The surface this binder covers on RelE, an addiction module toxin from Methanosphaera, is made of strands, loops and a short helical stretch near the C-terminus, with glutamates scattered among aromatic and aliphatic side chains. The binder is a 113-residue nanobody. All structures and outcomes here come from computation, and none has been measured.

Target sequence: MTYEVTMEKDLDKKLEEIQSVNFKEYTLFTKKVEQIQNYAPIMKNHRIHFNTFEKPLQDFKWVEVNDKILVFKLDTIKQEIHLCEYLPQEEVFE

Starting nanobody: DVQLVESGGGLVQPGGSLRLSCAASESYLRGKAAAWYRQGPGEQRELVAVIFVSGFAIYADSVKGRFTISRDNAKNMVYLLMSNLRPEDTAVYYCNRYRGGPWGQGTQVTVSS

Residues are numbered sequentially along each chain, without an antibody numbering scheme. Substitutions are always in the binder, and each design is made from and compared with the template, the best design so far.

After V50L in CDR2, how well does the nanobody bind? Probably better than before. Valine only grazes target L57, whereas leucine rests against both L57 and F53. The binder's A33 also gains contact with target V92, and its F52 with target F53. The longer side chain seems to fill space beside a hydrophobic patch, and V50L enters the template.

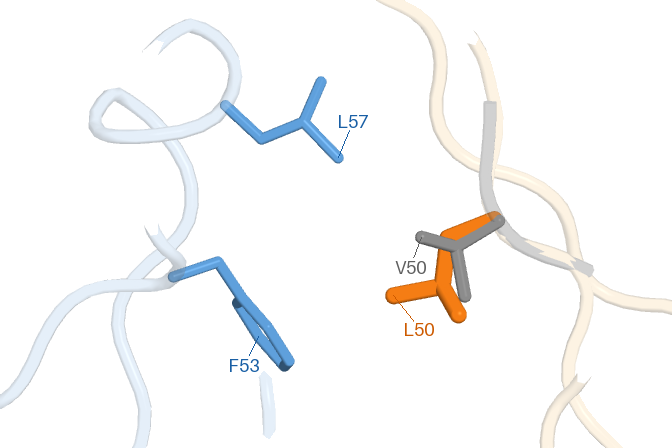
V50L beside target F53 and L57, with the old side chain gray, the new one orange and target residues blue. Here and below, any dashes link polar atoms that lie close in one sampled model; the discussion ignores those that don't recur across predictions.

Does F56Y, also in CDR2, hurt or help binding? It is predicted to help. Both rings lie against target E8 and C84, while binder K32 newly meets target E91 and binder F52 meets target E85. A hydroxyl may suit this acidic neighborhood, although no new hydrogen bond appears. The template now carries V50L/F56Y.

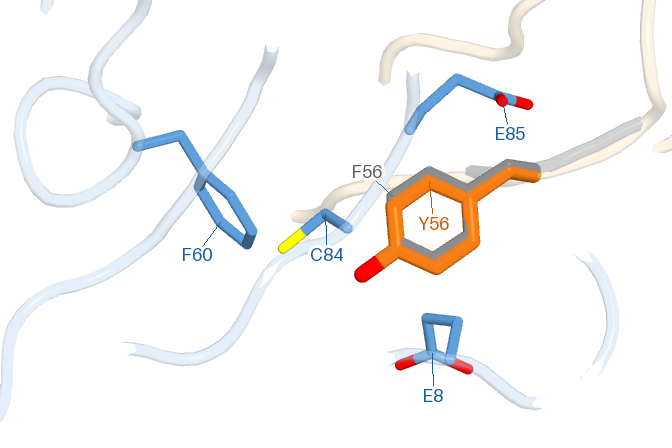
F56Y with target E8, F60, C84 and E85.

Would S54Q/Y59S in CDR2 strengthen the binder's grip? No, the modelled grip weakens. Serine 54 hydrogen-bonds to target E85, which glutamine merely brushes, and binder Y98 loses its hydrogen bond to the backbone of target E54. Position 59 stays marginal to target L57 and F60. The lost bonds are a plausible cause, but the substitutions are not tested separately.

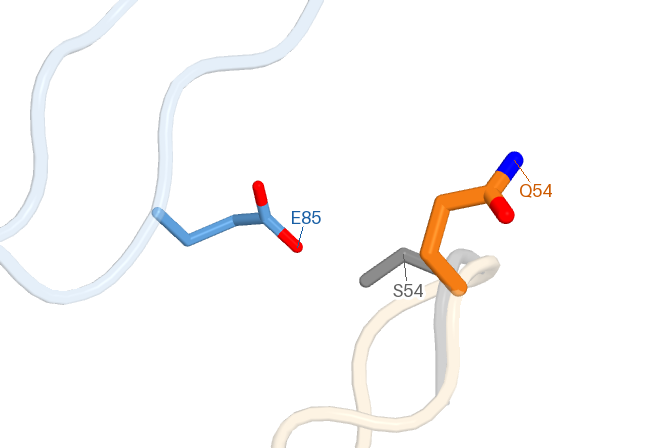
S54Q with target E85.

Does the A33K variant, altered in CDR1, show enhanced affinity over the template? No, predicted affinity is greatly diminished. Alanine sits against target V92 and makes a backbone-to-backbone hydrogen bond with target E91. With lysine, no reliable bound arrangement emerges. Backbones this close probably leave little room for a long, charged side chain, even among glutamates.

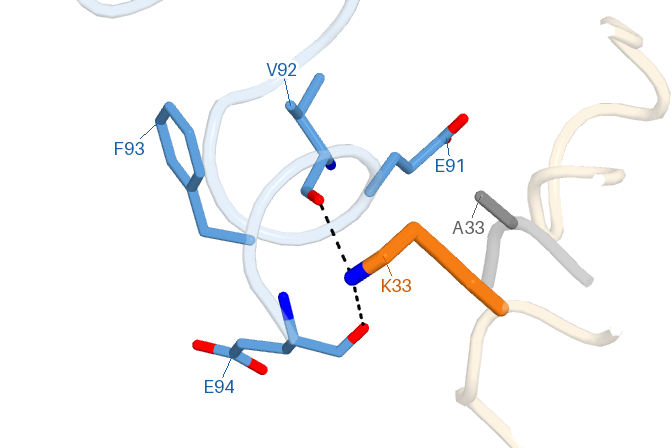
A33K with target E91, V92, F93 and E94.

Is K32R in CDR1 likely to strengthen binding? No, it probably weakens it. Like lysine, arginine hydrogen-bonds to the backbone of target E90 and leans on E91. Elsewhere, binder R97 loses a hydrogen bond to the backbone of target E94, so the cost may be indirect.

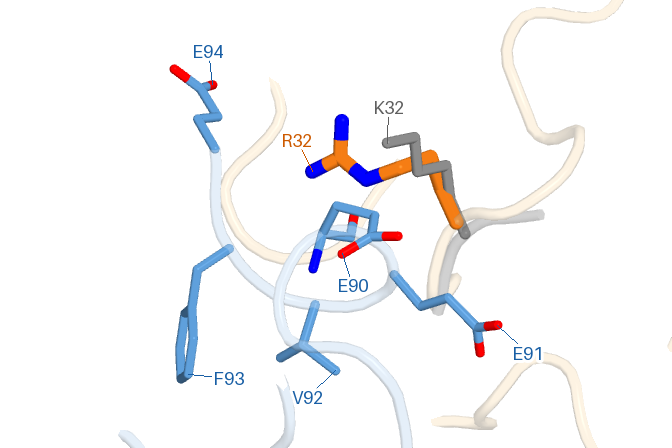
K32R with target E90, E91, V92, F93 and E94.

If the I58S variant were made in CDR2, would it lose grip on the target? Yes, its grip is expected to loosen greatly. Isoleucine nestles against target F53, L57 and F60, and with serine the complex cannot be modelled with confidence. A small polar side chain presumably leaves this hydrophobic patch uncovered.

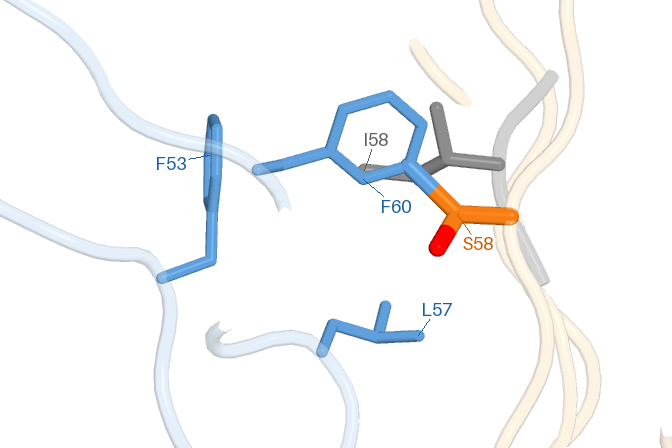
I58S with target F53, L57 and F60.

How well does the nanobody bind after Y56H? Probably far less well than before. Histidine still contacts target E8 and C84, but binder R97 and Y98 lose their hydrogen bonds to the backbones of target E94 and E54, respectively, though Y98 gains a different bond to E54. The smaller, more polar ring may fit less well, but the contacts do not clearly explain so large a drop.

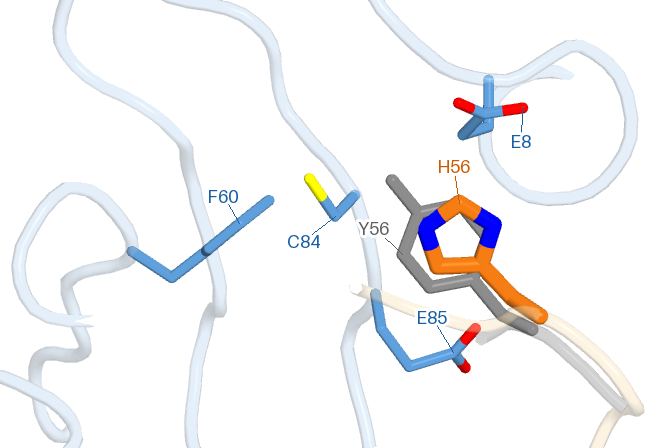
Y56H with target E8, F60, C84 and E85.

Does K32R/Y56F hurt or help binding? By prediction, it hurts. Arginine adds a hydrogen bond to the backbone of target E94 and shifts from E91 to E94, while phenylalanine adds contact with target F60. However, binder A33 parts from target V92, and binder F52 from target F53 and E85. The result agrees with the earlier preferences for lysine at 32 and tyrosine at 56.

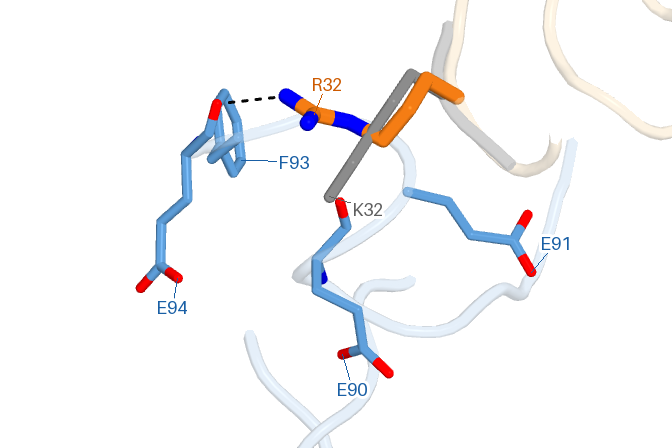
K32R with target E90, E91, F93 and E94.

Would I58M/Y59I in CDR2 strengthen the grip? Yes, it strengthens predicted binding. Methionine keeps isoleucine's contacts with target F53, L57 and F60, and position 59 remains peripheral. Binder F52 now reaches target V71 and binder Y56 reaches target F60, although binder A33 loses target V92. Flexible methionine may let its neighbors settle closer, but neither substitution can be credited alone. Both join V50L/F56Y in the template.

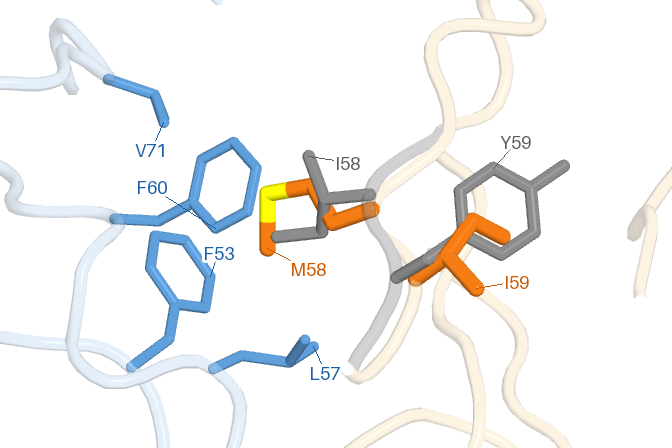
I58M/Y59I with target F53, L57, F60 and V71.

Does the M58N variant show enhanced affinity over this template? No, computed affinity falls steeply. Asparagine stays against target L57 and F60 and gains a hydrogen bond to target D59, but gives up target F53. As with serine, polarity seems poorly suited here, and the new bond does not compensate.

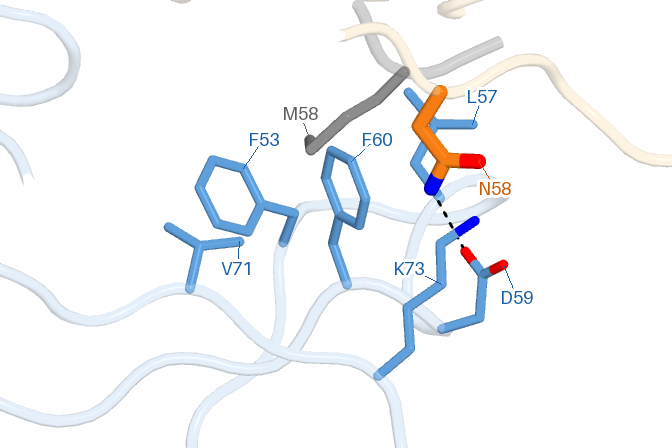
M58N with target F53, L57, D59, F60, V71 and K73.

Is F52Y in CDR2 likely to strengthen binding? No, it probably weakens it. Phenylalanine touches target F53, V71, E85, L87 and V92, of which tyrosine retains only L87 and V92. Binder L50 also loses target F53, and binder Y98 its hydrogen bond to the backbone of target E54. This largely nonpolar site apparently accommodates a hydroxyl poorly.

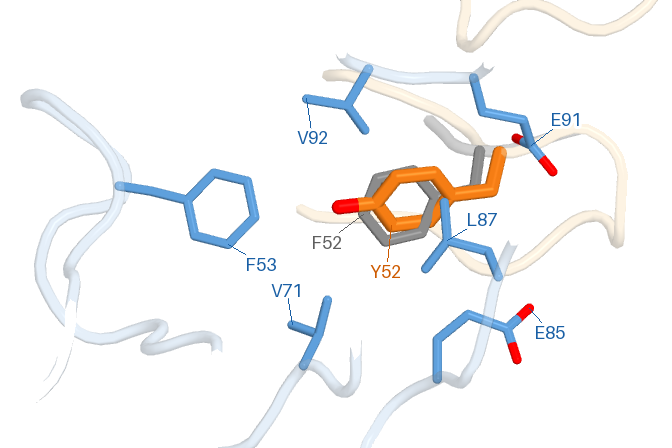
F52Y with target F53, V71, E85, L87, E91 and V92.

If K32R were made on the current template, would the binder lose grip? No, its predicted grip stays about the same. Arginine extends lysine's hydrogen bonding from the backbone of target E90 to those of E91 and E94, and binder R99 forms a salt bridge with target E54. These additions bring no net gain, perhaps because exposed polar groups already interact well with water. The substitution was unfavorable earlier, so its effect appears to depend on context. The template keeps lysine.

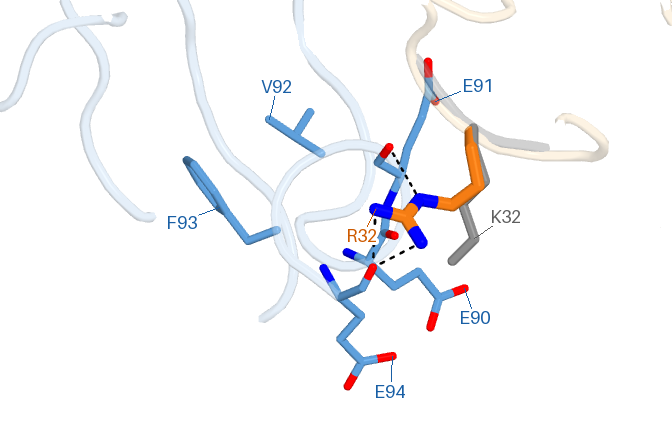
K32R with target E90, E91, V92, F93 and E94.

After G31T in CDR1, how well does the nanobody bind? Probably about as well as before. Glycine and threonine both only skim target E91, so the added side chain seems to have little to engage. The template is unchanged.

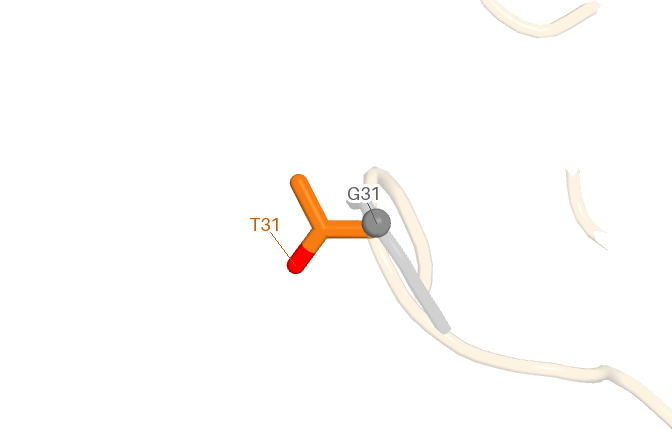
G31T, with no target residue near enough to be drawn.

Does F52L/S54V hurt or help binding? It is expected to hurt. Leucine keeps target E85 and L87 but no longer reaches F53, V71 or V92. Valine lies against target E85 without serine's hydrogen bond, and binder K32 loses contact with target E91. Either substitution could account for the decline.

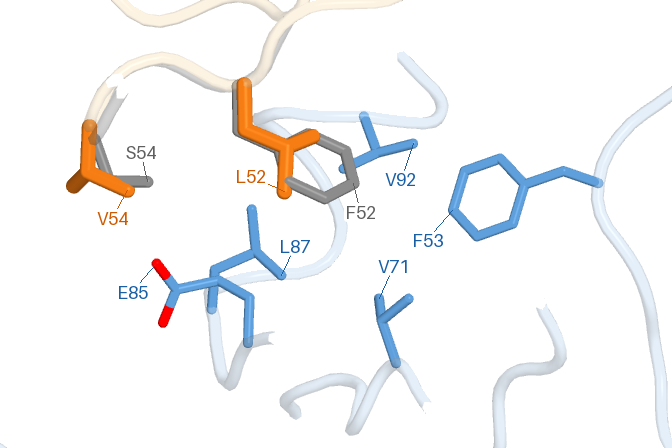
F52L/S54V with target F53, V71, E85, L87 and V92.

Would V53Y/Y56V in CDR2 strengthen the grip? No, the modelled grip is much weaker. Tyrosine at 53 hardly meets target E91, where valine sat snugly, and valine at 56 keeps target C84 but loses E8 and F60. Binder F52 also loses target F53. Both positions seem to fit worse, though their shares of the loss are unknown.

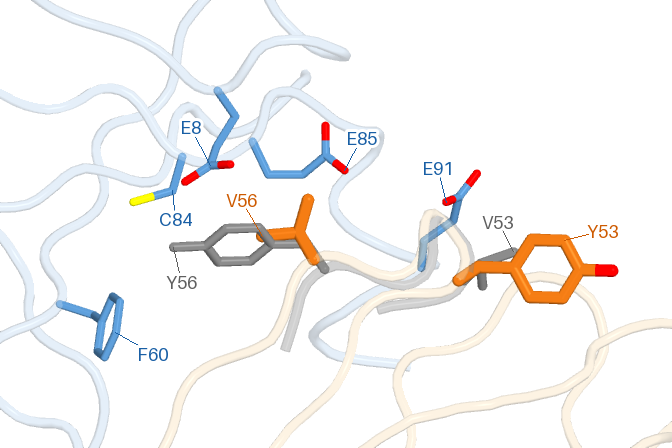
V53Y/Y56V with target E8, F60, C84, E85 and E91.

Does the M58F variant show enhanced affinity over the template? No, predicted affinity is sharply diminished. The ring keeps target L57 and F60 but trades F53 for P56, and binder L50 and F52 lose target F53 as well. Hydrophobicity alone seems insufficient, since a bulky, rigid ring probably disturbs the surrounding cluster.

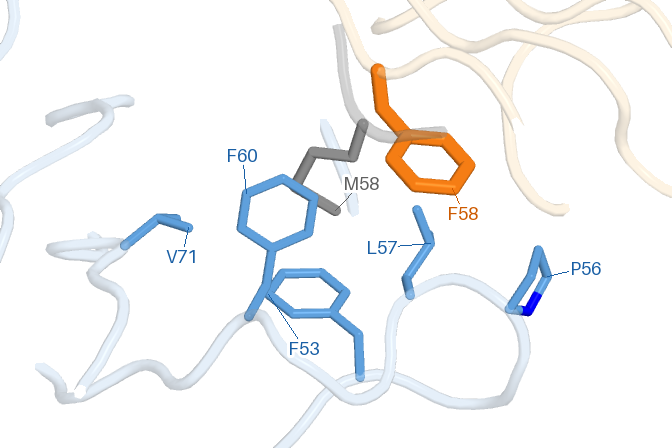
M58F with target F53, P56, L57, F60 and V71.

The best design overall is V50L/F56Y/I58M/Y59I, which has a confidently modelled interface and is predicted to bind far better than the starting nanobody.

Its sequence is: DVQLVESGGGLVQPGGSLRLSCAASESYLRGKAAAWYRQGPGEQRELVALIFVSGYAMIADSVKGRFTISRDNAKNMVYLLMSNLRPEDTAVYYCNRYRGGPWGQGTQVTVSS

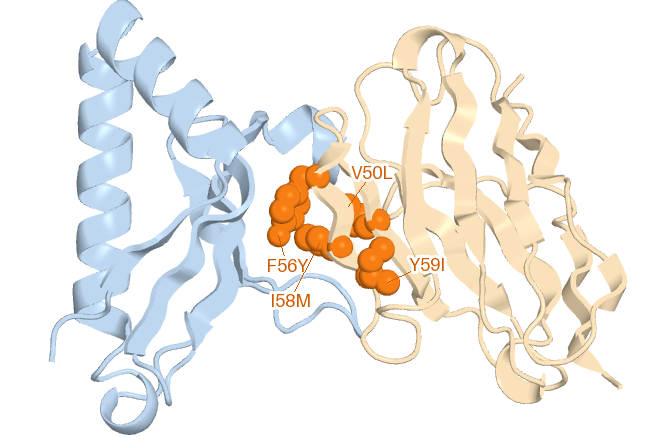
The whole final complex, with the target pale blue, the binder pale orange and side chains that differ from the start shown as orange spheres.

The predictions favor a binder that closely covers the hydrophobic surface around target F53, L57, F60, V71, L87 and V92. CDR2 does most of this, with leucine at 50, phenylalanine at 52 and a medium-sized, nonaromatic hydrophobic residue at 58, either isoleucine or methionine, the latter favored together with I59. Binder Y98 in CDR3, never varied here, adds contacts with target F53, E54, V92 and F93.

Along the acidic parts of the surface, the favored binder residues are tyrosine at 56 against target E8 and C84, serine at 54 bonded to target E85, valine at 53 against target E91, lysine at 32 bonded to the backbone of target E90, and a small alanine at 33 where the backbones meet. The predictions argue against lysine at 33, tyrosine at 52, histidine at 56, and polar or aromatic side chains at 58. They also argue against giving up contact with target F53, a loss that recurs among the weaker designs and that new hydrogen bonds do not repay.